The starting design was an 86-residue minibinder of three helices, modelled against a CheY-like receiver domain from Anoxynatronum. Changes in binding were judged from predicted structures, so all contacts and outcomes here were computed rather than measured.

Target sequence: MPTTVMVVNDSAFEKMVMGNTLEEMGYHAVLTDEFQVEKVIVQEKPAVVLVNLVMENTTGEQLILRLRQLWPQGAYVLTSCSRDKLEALKDHEALSGIMATPVTRDRLRRVMDEVIKAI

Starting binder sequence: DLREKFEELLDAVEKAGGKDDEDVRKAIRRLRGLFEEYLDLVDELDEMEEKGDDEDEIEELEERARKVEKELDELFKNLKKRFRRN

Structure prediction before any mutation:
Amino acid sequence: MPTTVMVVNDSAFEKMVMGNTLEEMGYHAVLTDEFQVEKVIVQEKPAVVLVNLVMENTTGEQLILRLRQLWPQGAYVLTSCSRDKLEALKDHEALSGIMATPVTRDRLRRVMDEVIKAI
Amino acid sequence: DLREKFEELLDAVEKAGGKDDEDVRKAIRRLRGLFEEYLDLVDELDEMEEKGDDEDEIEELEERARKVEKELDELFKNLKKRFRRN
């Protein structure tokens, strides 16, 4: 069975792009948002969770802290269009990695290779 | 295939909007244009990062792509709102 990767984002377009790129790389992509993710994460059992930093009601790092309580087995990657905010958070112990957006095949491959090997 | 997934989304939007809605047709044409621009920007980003090009140029491309993505999201949100109101 392919590795499950969960994408948490409130942009329908960005989720579609990330999901497609993940599937082309051979992953099973599960697309969700800040309102549903806590309800489904244990059932979906994702190896990797990509969480966008800026969302309507929470921030990605705050959400990751909550998700790690529910599903500590996952690797958590913070994504953002702000390189400065990613750099400021890169050493946060709750994060397994960071990735700048817009998503590209190369950016996604590098972060996935990094976080999967560390597990 | 991303192009196929995007066209399927546009098909659904076109069907929901009705055949005579000029505003929906305009939005679909703009969405297609923005999608192609986004793909070109991402391809250029991939190429520049592989080559190790100037970080300022990479950031400029990122900002352009971010603006295109924001407009795509806004257009989709506006169309979704229109369909809920009928």

On the binder's first helix, Leu2, Lys5 and Phe6 lay along the target helix bearing Phe13, Met16, Val17 and Asn20, and Lys5 paired with target Glu23. Binder Phe35 and Tyr38 on the second helix and Glu69 and Leu72 on the third also met target Phe13, with Glu69 close to target Glu14.

Further along, binder Tyr38, Leu45, Glu62 and Ala65 rested on Pro102 in a target loop, and binder Asp46 hydrogen-bonded to Thr104 of that loop. Binder Glu49 and Glu62 each formed salt bridges with target Arg83 and Arg107. On the third helix, binder Arg66 touched target Cys81, and Asp73 hydrogen-bonded to target Ser11.

Each trial made its replacements in the best design so far, called the reference, which at first was the starting design.

## Trial 1

Replacing leucine 45 with phenylalanine and glutamate 62 with lysine placed the binder far below the reference in predicted binding. Binder Lys62 put a positive charge beside target Arg83 and Arg107, where the glutamate had formed salt bridges. Binder Phe45 kept target Thr104 but lost Pro102. Charge repulsion was a likely cause, although the two replacements were not separated.

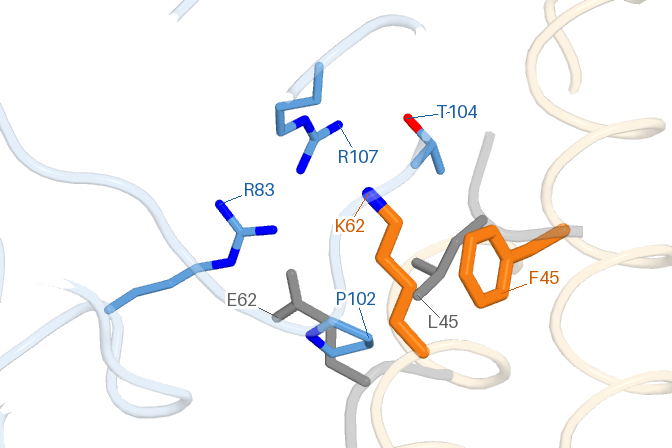
Binder glutamate 62 to lysine and leucine 45 to phenylalanine near target Arg83, Pro102, Thr104 and Arg107, with old side chains gray, new ones orange and target residues blue. Throughout, dashed lines are the polar contacts of just the one model drawn; the text goes by what most predictions agree on, which may be fewer bonds.

## Trial 2

Carrying phenylalanine 6 to isoleucine, leucine 45 to isoleucine and glutamate 62 to leucine, the binder was predicted to be greatly impaired. Binder Leu62 still lay on target Pro102 but could not pair with the arginines. Both isoleucines lost most of the packing their predecessors had made, including that of binder Phe6 on target Phe13. A new salt bridge from binder Glu59 to target Arg83 apparently could not offset these losses.

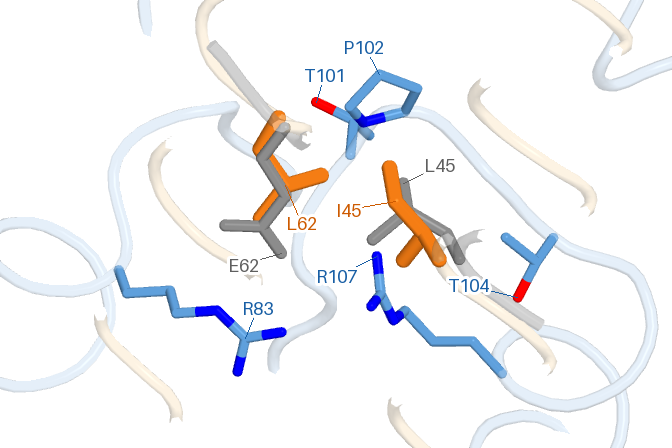
Binder glutamate 62 to leucine and leucine 45 to isoleucine near target Arg83, Pro102, Thr104 and Arg107.

## Trial 3

Changing aspartate 1 to tyrosine, tyrosine 38 to alanine and glutamate 62 to lysine greatly weakened predicted binding. The binder could not be placed reliably, so no new contacts could be read. Removing the ring that spanned target Phe13 and Pro102, while reversing a charge beside the target's arginines, plausibly undermined two parts of the interface at once.

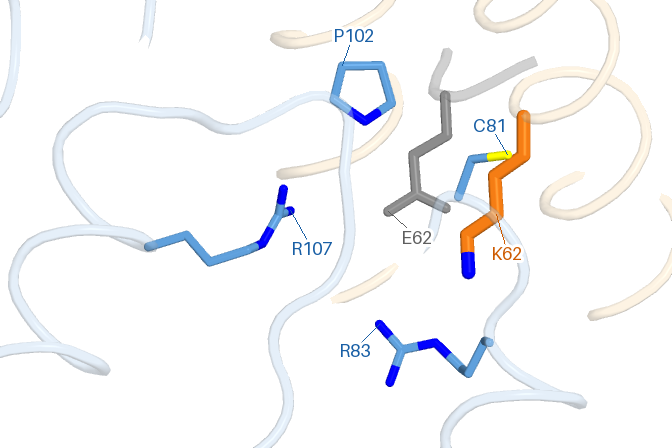
Binder glutamate 62 to lysine near target Cys81, Arg83, Pro102 and Arg107.

## Trial 4

The prediction for tyrosine 38 to aspartate, arginine 66 to glutamate and glutamate 69 to serine fell below the reference. Binder Asp38 still met target Phe13 but no longer reached Pro102, and a carboxylate is a poor partner for such nonpolar surfaces. Binder Ser69 only grazed target Phe13 and Glu14, while binder Glu66 brought a new negative charge near Glu14. Any of these could have contributed.

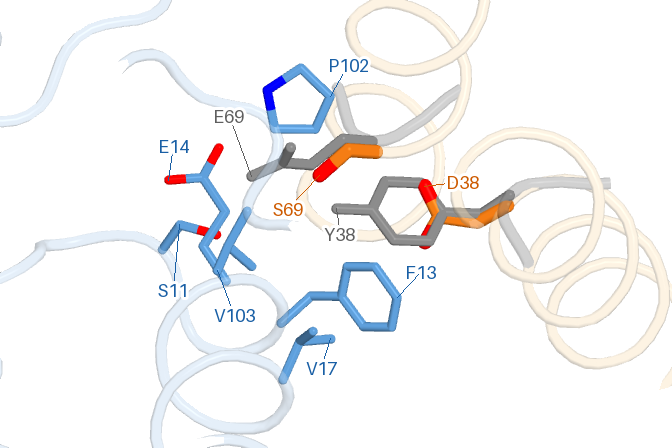
Binder glutamate 69 to serine and tyrosine 38 to aspartate near target Phe13, Glu14 and Pro102.

## Trial 5

With tyrosine 38 to glycine, leucine 45 to phenylalanine and arginine 66 to lysine, modelled binding was severely impaired. No dependable arrangement of the complex emerged. Glycine removed the side chain that had covered target Phe13 and Pro102, and it also tends to destabilize helices. That made binder position 38 a suspect, though the larger side chain at 45 may also have fitted poorly.

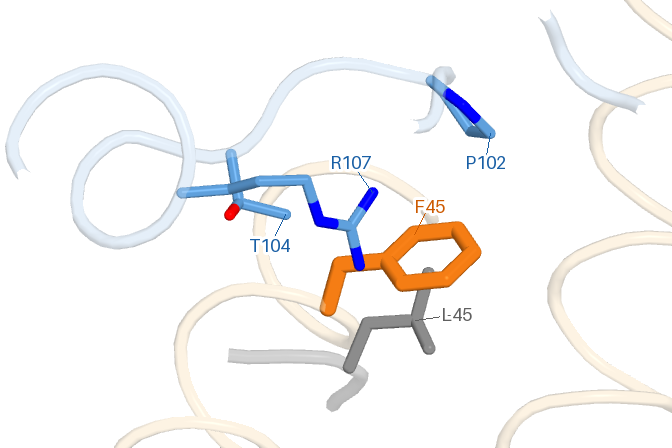
Binder leucine 45 to phenylalanine near target Pro102, Thr104 and Arg107.

## Trial 6

Changing phenylalanine 35 to leucine and aspartate 46 to tyrosine left predicted binding about unchanged. Binder Leu35 kept the contact with target Phe13. Binder Tyr46 gave up the hydrogen bond to target Thr104 and lay against target Asp106, which the old aspartate had faced with a like charge. The loss and the relief may have balanced, and the reference was kept.

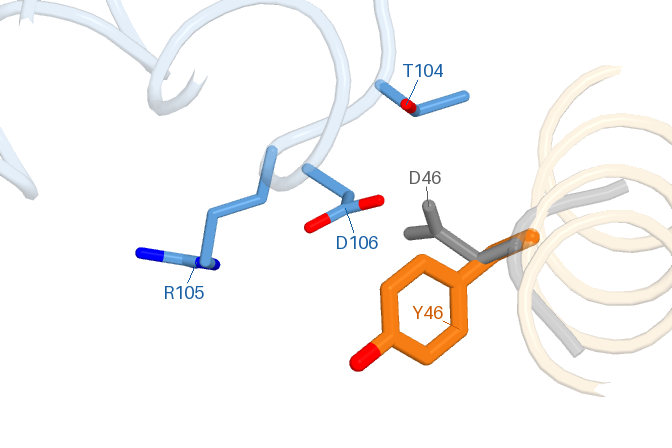
Binder aspartate 46 to tyrosine near target Thr104, Arg105 and Asp106.

## Trial 7

Replacing lysine 5 with arginine and glutamate 49 with aspartate placed the design roughly level with the reference in the prediction. Binder Arg5 preserved the salt bridge to target Glu23 and added a hydrogen bond to Asn20. The shorter binder Asp49 held target Arg107 but lost Arg83 and sat near the acidic Asp106. Both replacements conserved charge, which may explain the tolerance.

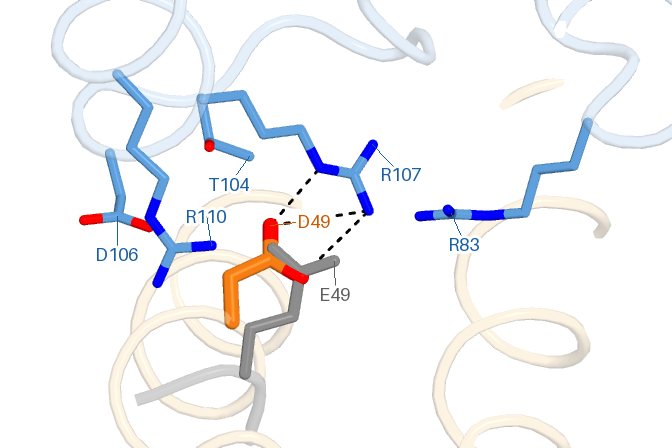
Binder glutamate 49 to aspartate near target Arg83, Asp106, Arg107 and Arg110.

## Trial 8

Carrying glutamate 59 to aspartate, glutamate 62 to threonine and leucine 72 to aspartate, the binder was expected to bind about as well as the reference. Binder Thr62 kept target Pro102 but lost both salt bridges, while binder Asp59 formed one with Arg83. Binder Asp72 stayed against target Phe13, which binder Leu34 and Val68 now also touched. Glu62 was thus replaceable in this setting, perhaps because several new contacts made up for it.

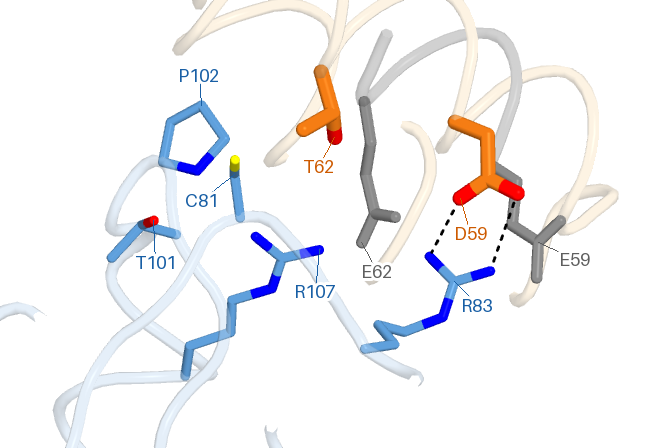
Binder glutamate 62 to threonine and glutamate 59 to aspartate near target Arg83, Pro102 and Arg107.

## Trial 9

Valine 42 to isoleucine with glutamate 49 to serine made little difference to computed binding. The larger binder Ile42 settled onto target Pro102 and Thr104, which valine had only brushed. Binder Ser49 exchanged two salt bridges for a hydrogen bond to target Asp106. Either the added packing compensated, or those bridges contributed little.

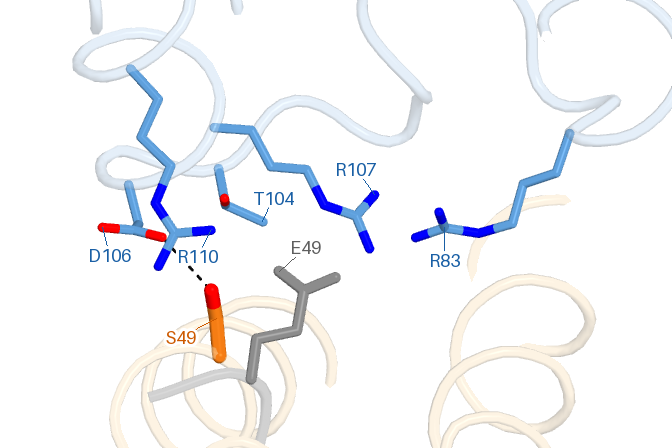
Binder glutamate 49 to serine near target Arg83, Asp106 and Arg107.

## Trial 10

The prediction put leucine 2 to methionine, tyrosine 38 to phenylalanine and glutamate 69 to glycine about even with the reference. Binder Met2 reproduced the leucine's contacts with target Met16, Val17 and Asn20. Binder Phe38 kept target Phe13 and Pro102 and added Val17, suggesting that the ring mattered more than the hydroxyl. Binder Gly69 shed most of its packing, but also the like charge beside target Glu14.

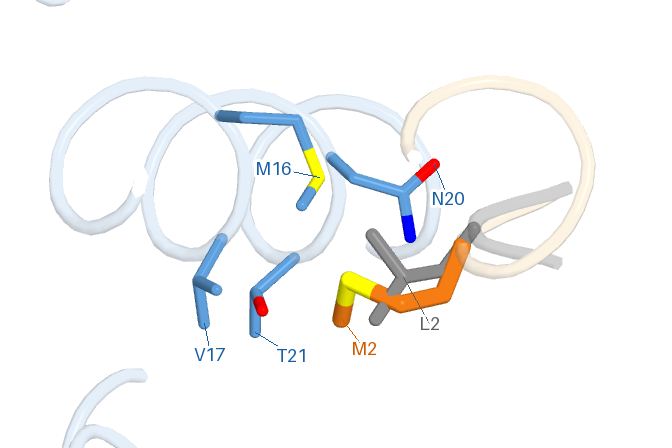
Binder leucine 2 to methionine near target Met16, Val17 and Asn20.

## Trial 11

With phenylalanine 35 to histidine and glutamate 69 to methionine, the binder was essentially unchanged in predicted binding. Binder His35 lost steady contact with target Phe13, while binder Leu9 and Leu31 came to touch that ring. Binder Met69 lay on target Phe13 and Glu14 without a repelling charge. The nonpolar cover over Phe13 seemed able to rearrange.

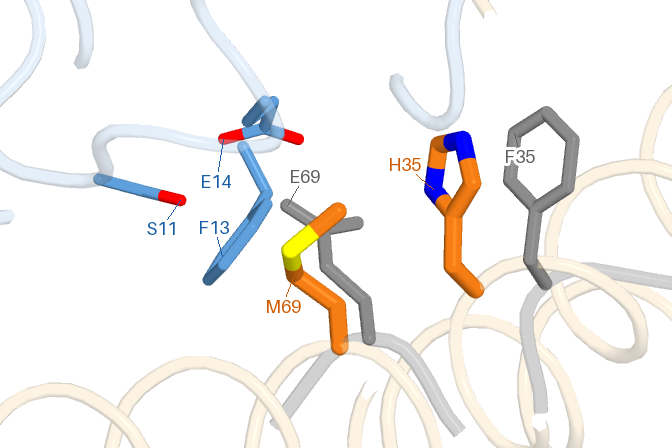
Binder glutamate 69 to methionine and phenylalanine 35 to histidine near target Ser11, Phe13 and Glu14.

## Trial 12

Changing tyrosine 38 to leucine and glutamate 62 to tyrosine weakened modelled binding. Binder Tyr62 touched target Pro102 and hydrogen-bonded to Arg107, but both of the glutamate's salt bridges were gone. Binder Leu38 kept target Phe13 and lost Pro102, and binder Leu45 and Ala65 also left the proline. Poorer charge pairing and thinner packing probably acted together.

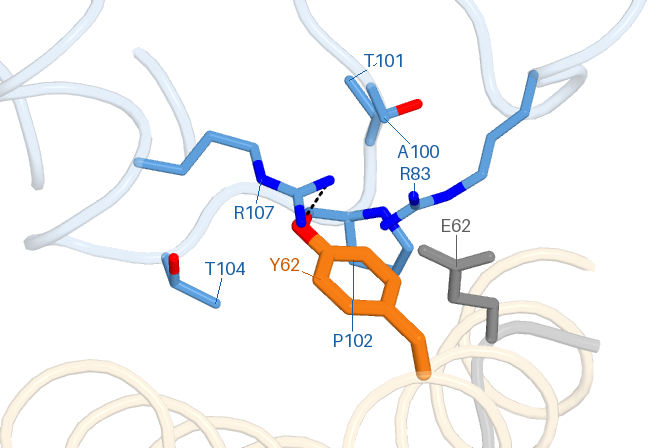
Binder glutamate 62 to tyrosine near target Arg83, Pro102 and Arg107.

## Trial 13

Replacing glutamate 59 with arginine and glutamate 62 with proline put the design below the reference in predicted binding. Binder Arg59 found no stable partner, and binder Pro62 only skimmed target Pro102. Binder Glu49 also lost target Arg83, leaving that arginine without a salt bridge. A proline within the third helix may have added backbone strain.

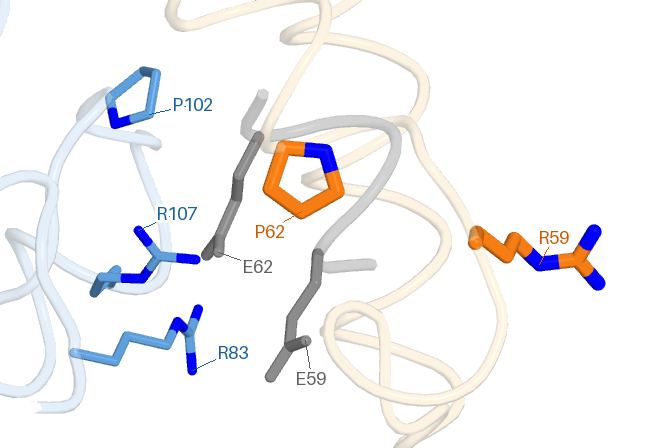
Binder glutamate 62 to proline and glutamate 59 to arginine near target Arg83, Pro102 and Arg107.

## Trial 14

Carrying glutamate 63 to glutamine and glutamate 69 to lysine, the binder was improved in predicted binding. Binder position 63 had no steady target contact before or after. Binder Lys69 lay against target Glu14, turning a pair of like charges into opposite ones, although it lost its contact with Phe13. This reversal was the likelier cause, but it was not tested alone. Both replacements entered the new reference.

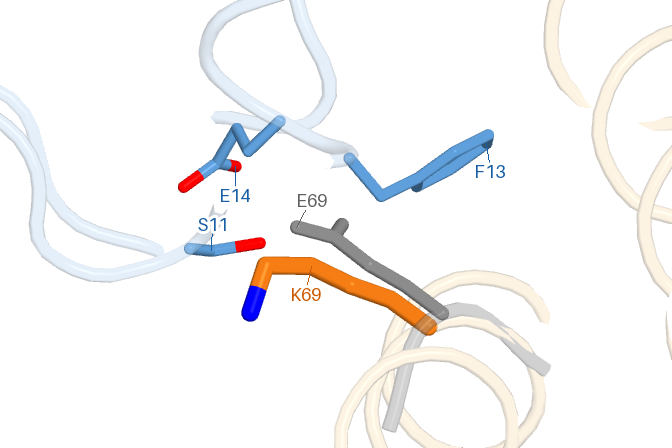
Binder glutamate 69 to lysine near target Ser11, Phe13 and Glu14.

## Trial 15

Leucine 45 to valine with leucine 72 to isoleucine strengthened predicted binding. Binder Val45 touched target Thr104, whereas the leucine in the reference had touched Pro102. Binder Ile72 stayed on target Phe13, and binder Glu59 came to rest against target Arg83. These modest shifts did not clearly explain the gain. Both replacements were carried forward.

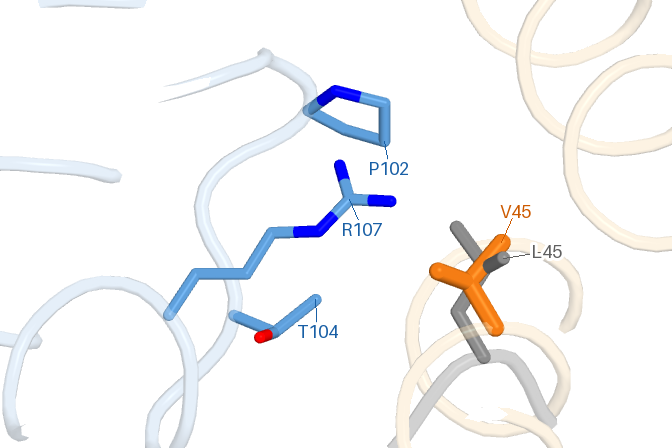
Binder leucine 45 to valine near target Pro102, Thr104 and Arg107.

## Trial 16

The prediction placed arginine 25 to asparagine, glutamate 57 to aspartate and arginine 66 to aspartate above the reference. Binder positions 25 and 57 made no lasting contact with the target. Binder Asp66 touched target Cys81, as the arginine had, and binder Gln63 gained a hydrogen bond to that cysteine's backbone. A shorter side chain may have let the third helix settle there. Acidity alone was a doubtful explanation, since glutamate at 66 had been part of a weaker design. All three replacements joined the reference.

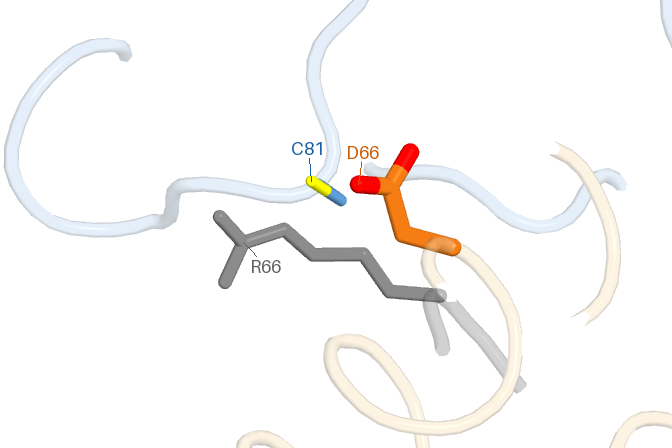
Binder arginine 66 to aspartate beside target Cys81.

## Trial 17

With aspartate 1 to glycine and glutamate 59 to lysine, the binder's expected binding was about unchanged. Binder position 1 had little target contact either way. Binder Lys59 turned a like-charge approach to target Asp84 into a salt bridge, but still lay against the positive Arg83. These mixed surroundings may explain why the reversal brought no clear gain, and the reference stood.

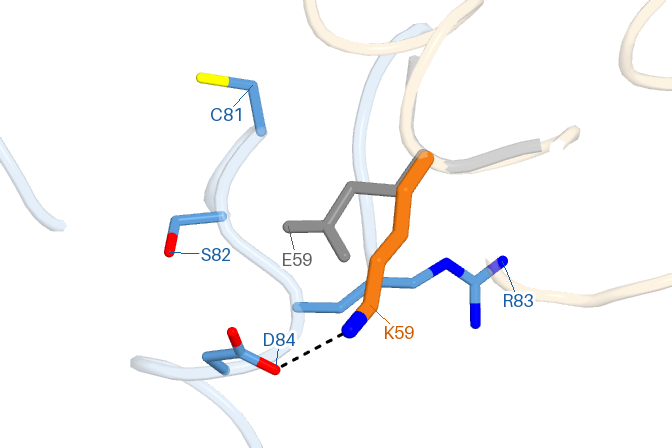
Binder glutamate 59 to lysine near target Arg83 and Asp84.

## Trial 18

Changing lysine 5 to alanine and glutamate 49 to aspartate left predicted binding much as it was. Binder Ala5 lost the salt bridge to target Glu23. Binder Asp49 kept only target Arg107, whereas the glutamate in this reference had also reached Arg83 and Arg110. The lost bridges apparently added little, as is common for charge pairs exposed to water.

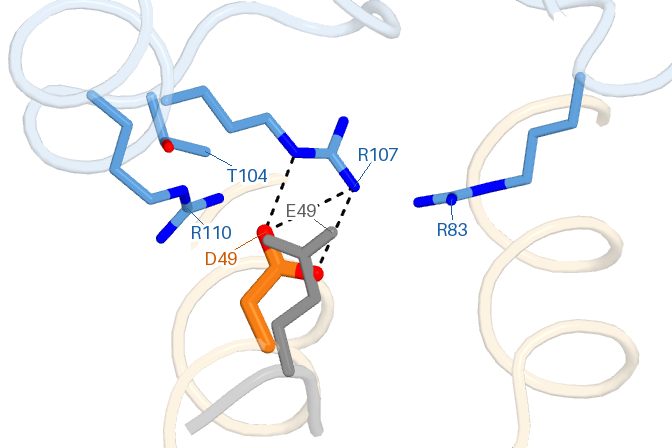
Binder glutamate 49 to aspartate near target Arg83, Arg107 and Arg110.

## Trial 19

Aspartate 1 to glycine with glutamate 49 to aspartate came out about level with the reference in the prediction. Binder Gly1, like the aspartate, only grazed target Asn20 and Glu24. Binder Asp49 again paired with target Arg107 alone, supporting the inference that the glutamate's longer reach was dispensable. Neither replacement was kept.

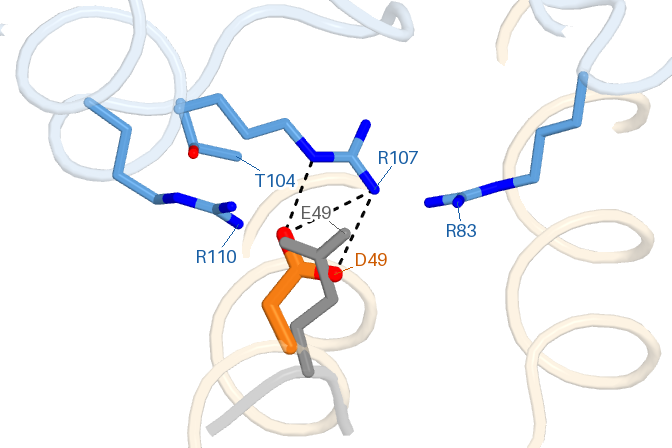
Binder glutamate 49 to aspartate near target Arg83, Thr104, Arg107 and Arg110.

## The resulting design

The best design overall came from trial 16. It carried Asn25, Val45, Asp57, Gln63, Asp66, Lys69 and Ile72, and was predicted to bind far better than the start. In its confidently modelled interface, binder Lys69 formed a salt bridge with target Glu14 and also touched Ser11 and Phe13.

Final binder sequence: DLREKFEELLDAVEKAGGKDDEDVNKAIRRLRGLFEEYLDLVDEVDEMEEKGDDEDDIEELEQRADKVKKEIDELFKNLKKRFRRN

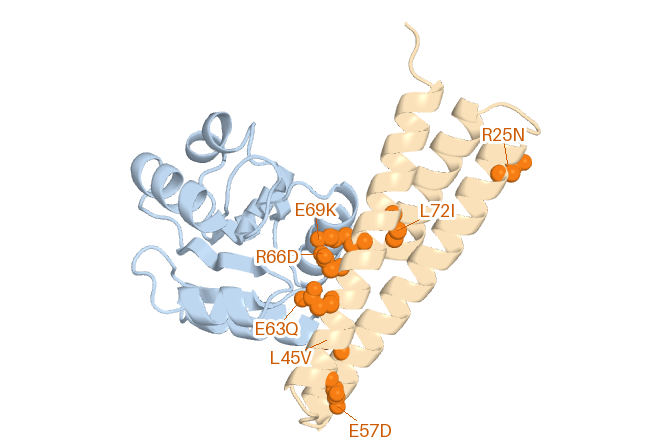
The whole final complex, with the target pale blue, the binder pale orange and side chains that differ from the start as orange spheres.

## What the target wants from a binder

Because replacements always came in groups, preferences at single positions remained inferences. The predictions favored nonpolar cover over target Phe13, Met16 and Val17, supplied by binder Leu2, Phe6, Phe35, Tyr38 and Ile72. Position 38 appeared to need an aromatic ring: phenylalanine was tolerated, while every nonaromatic replacement occurred in a design predicted to be weaker. Positions 35 and 72 were more forgiving.

The predictions also favored matching local charge, with glutamate at binder position 62 facing target Arg83 and Arg107, and lysine at 69 facing target Glu14. Threonine at 62 was tolerated in a design with aspartate at 59. Compact side chains at binder positions 42, 45 and 65 suited the target loop around Pro102 and Thr104, and aspartate at 66 with glutamine at 63 suited target Cys81. Salt bridges from binder positions 5, 49 and 59 seemed to matter less.

The predictions argued against losing the ring at binder position 38, placing lysine or proline at 62, and putting a bulky phenylalanine at 45.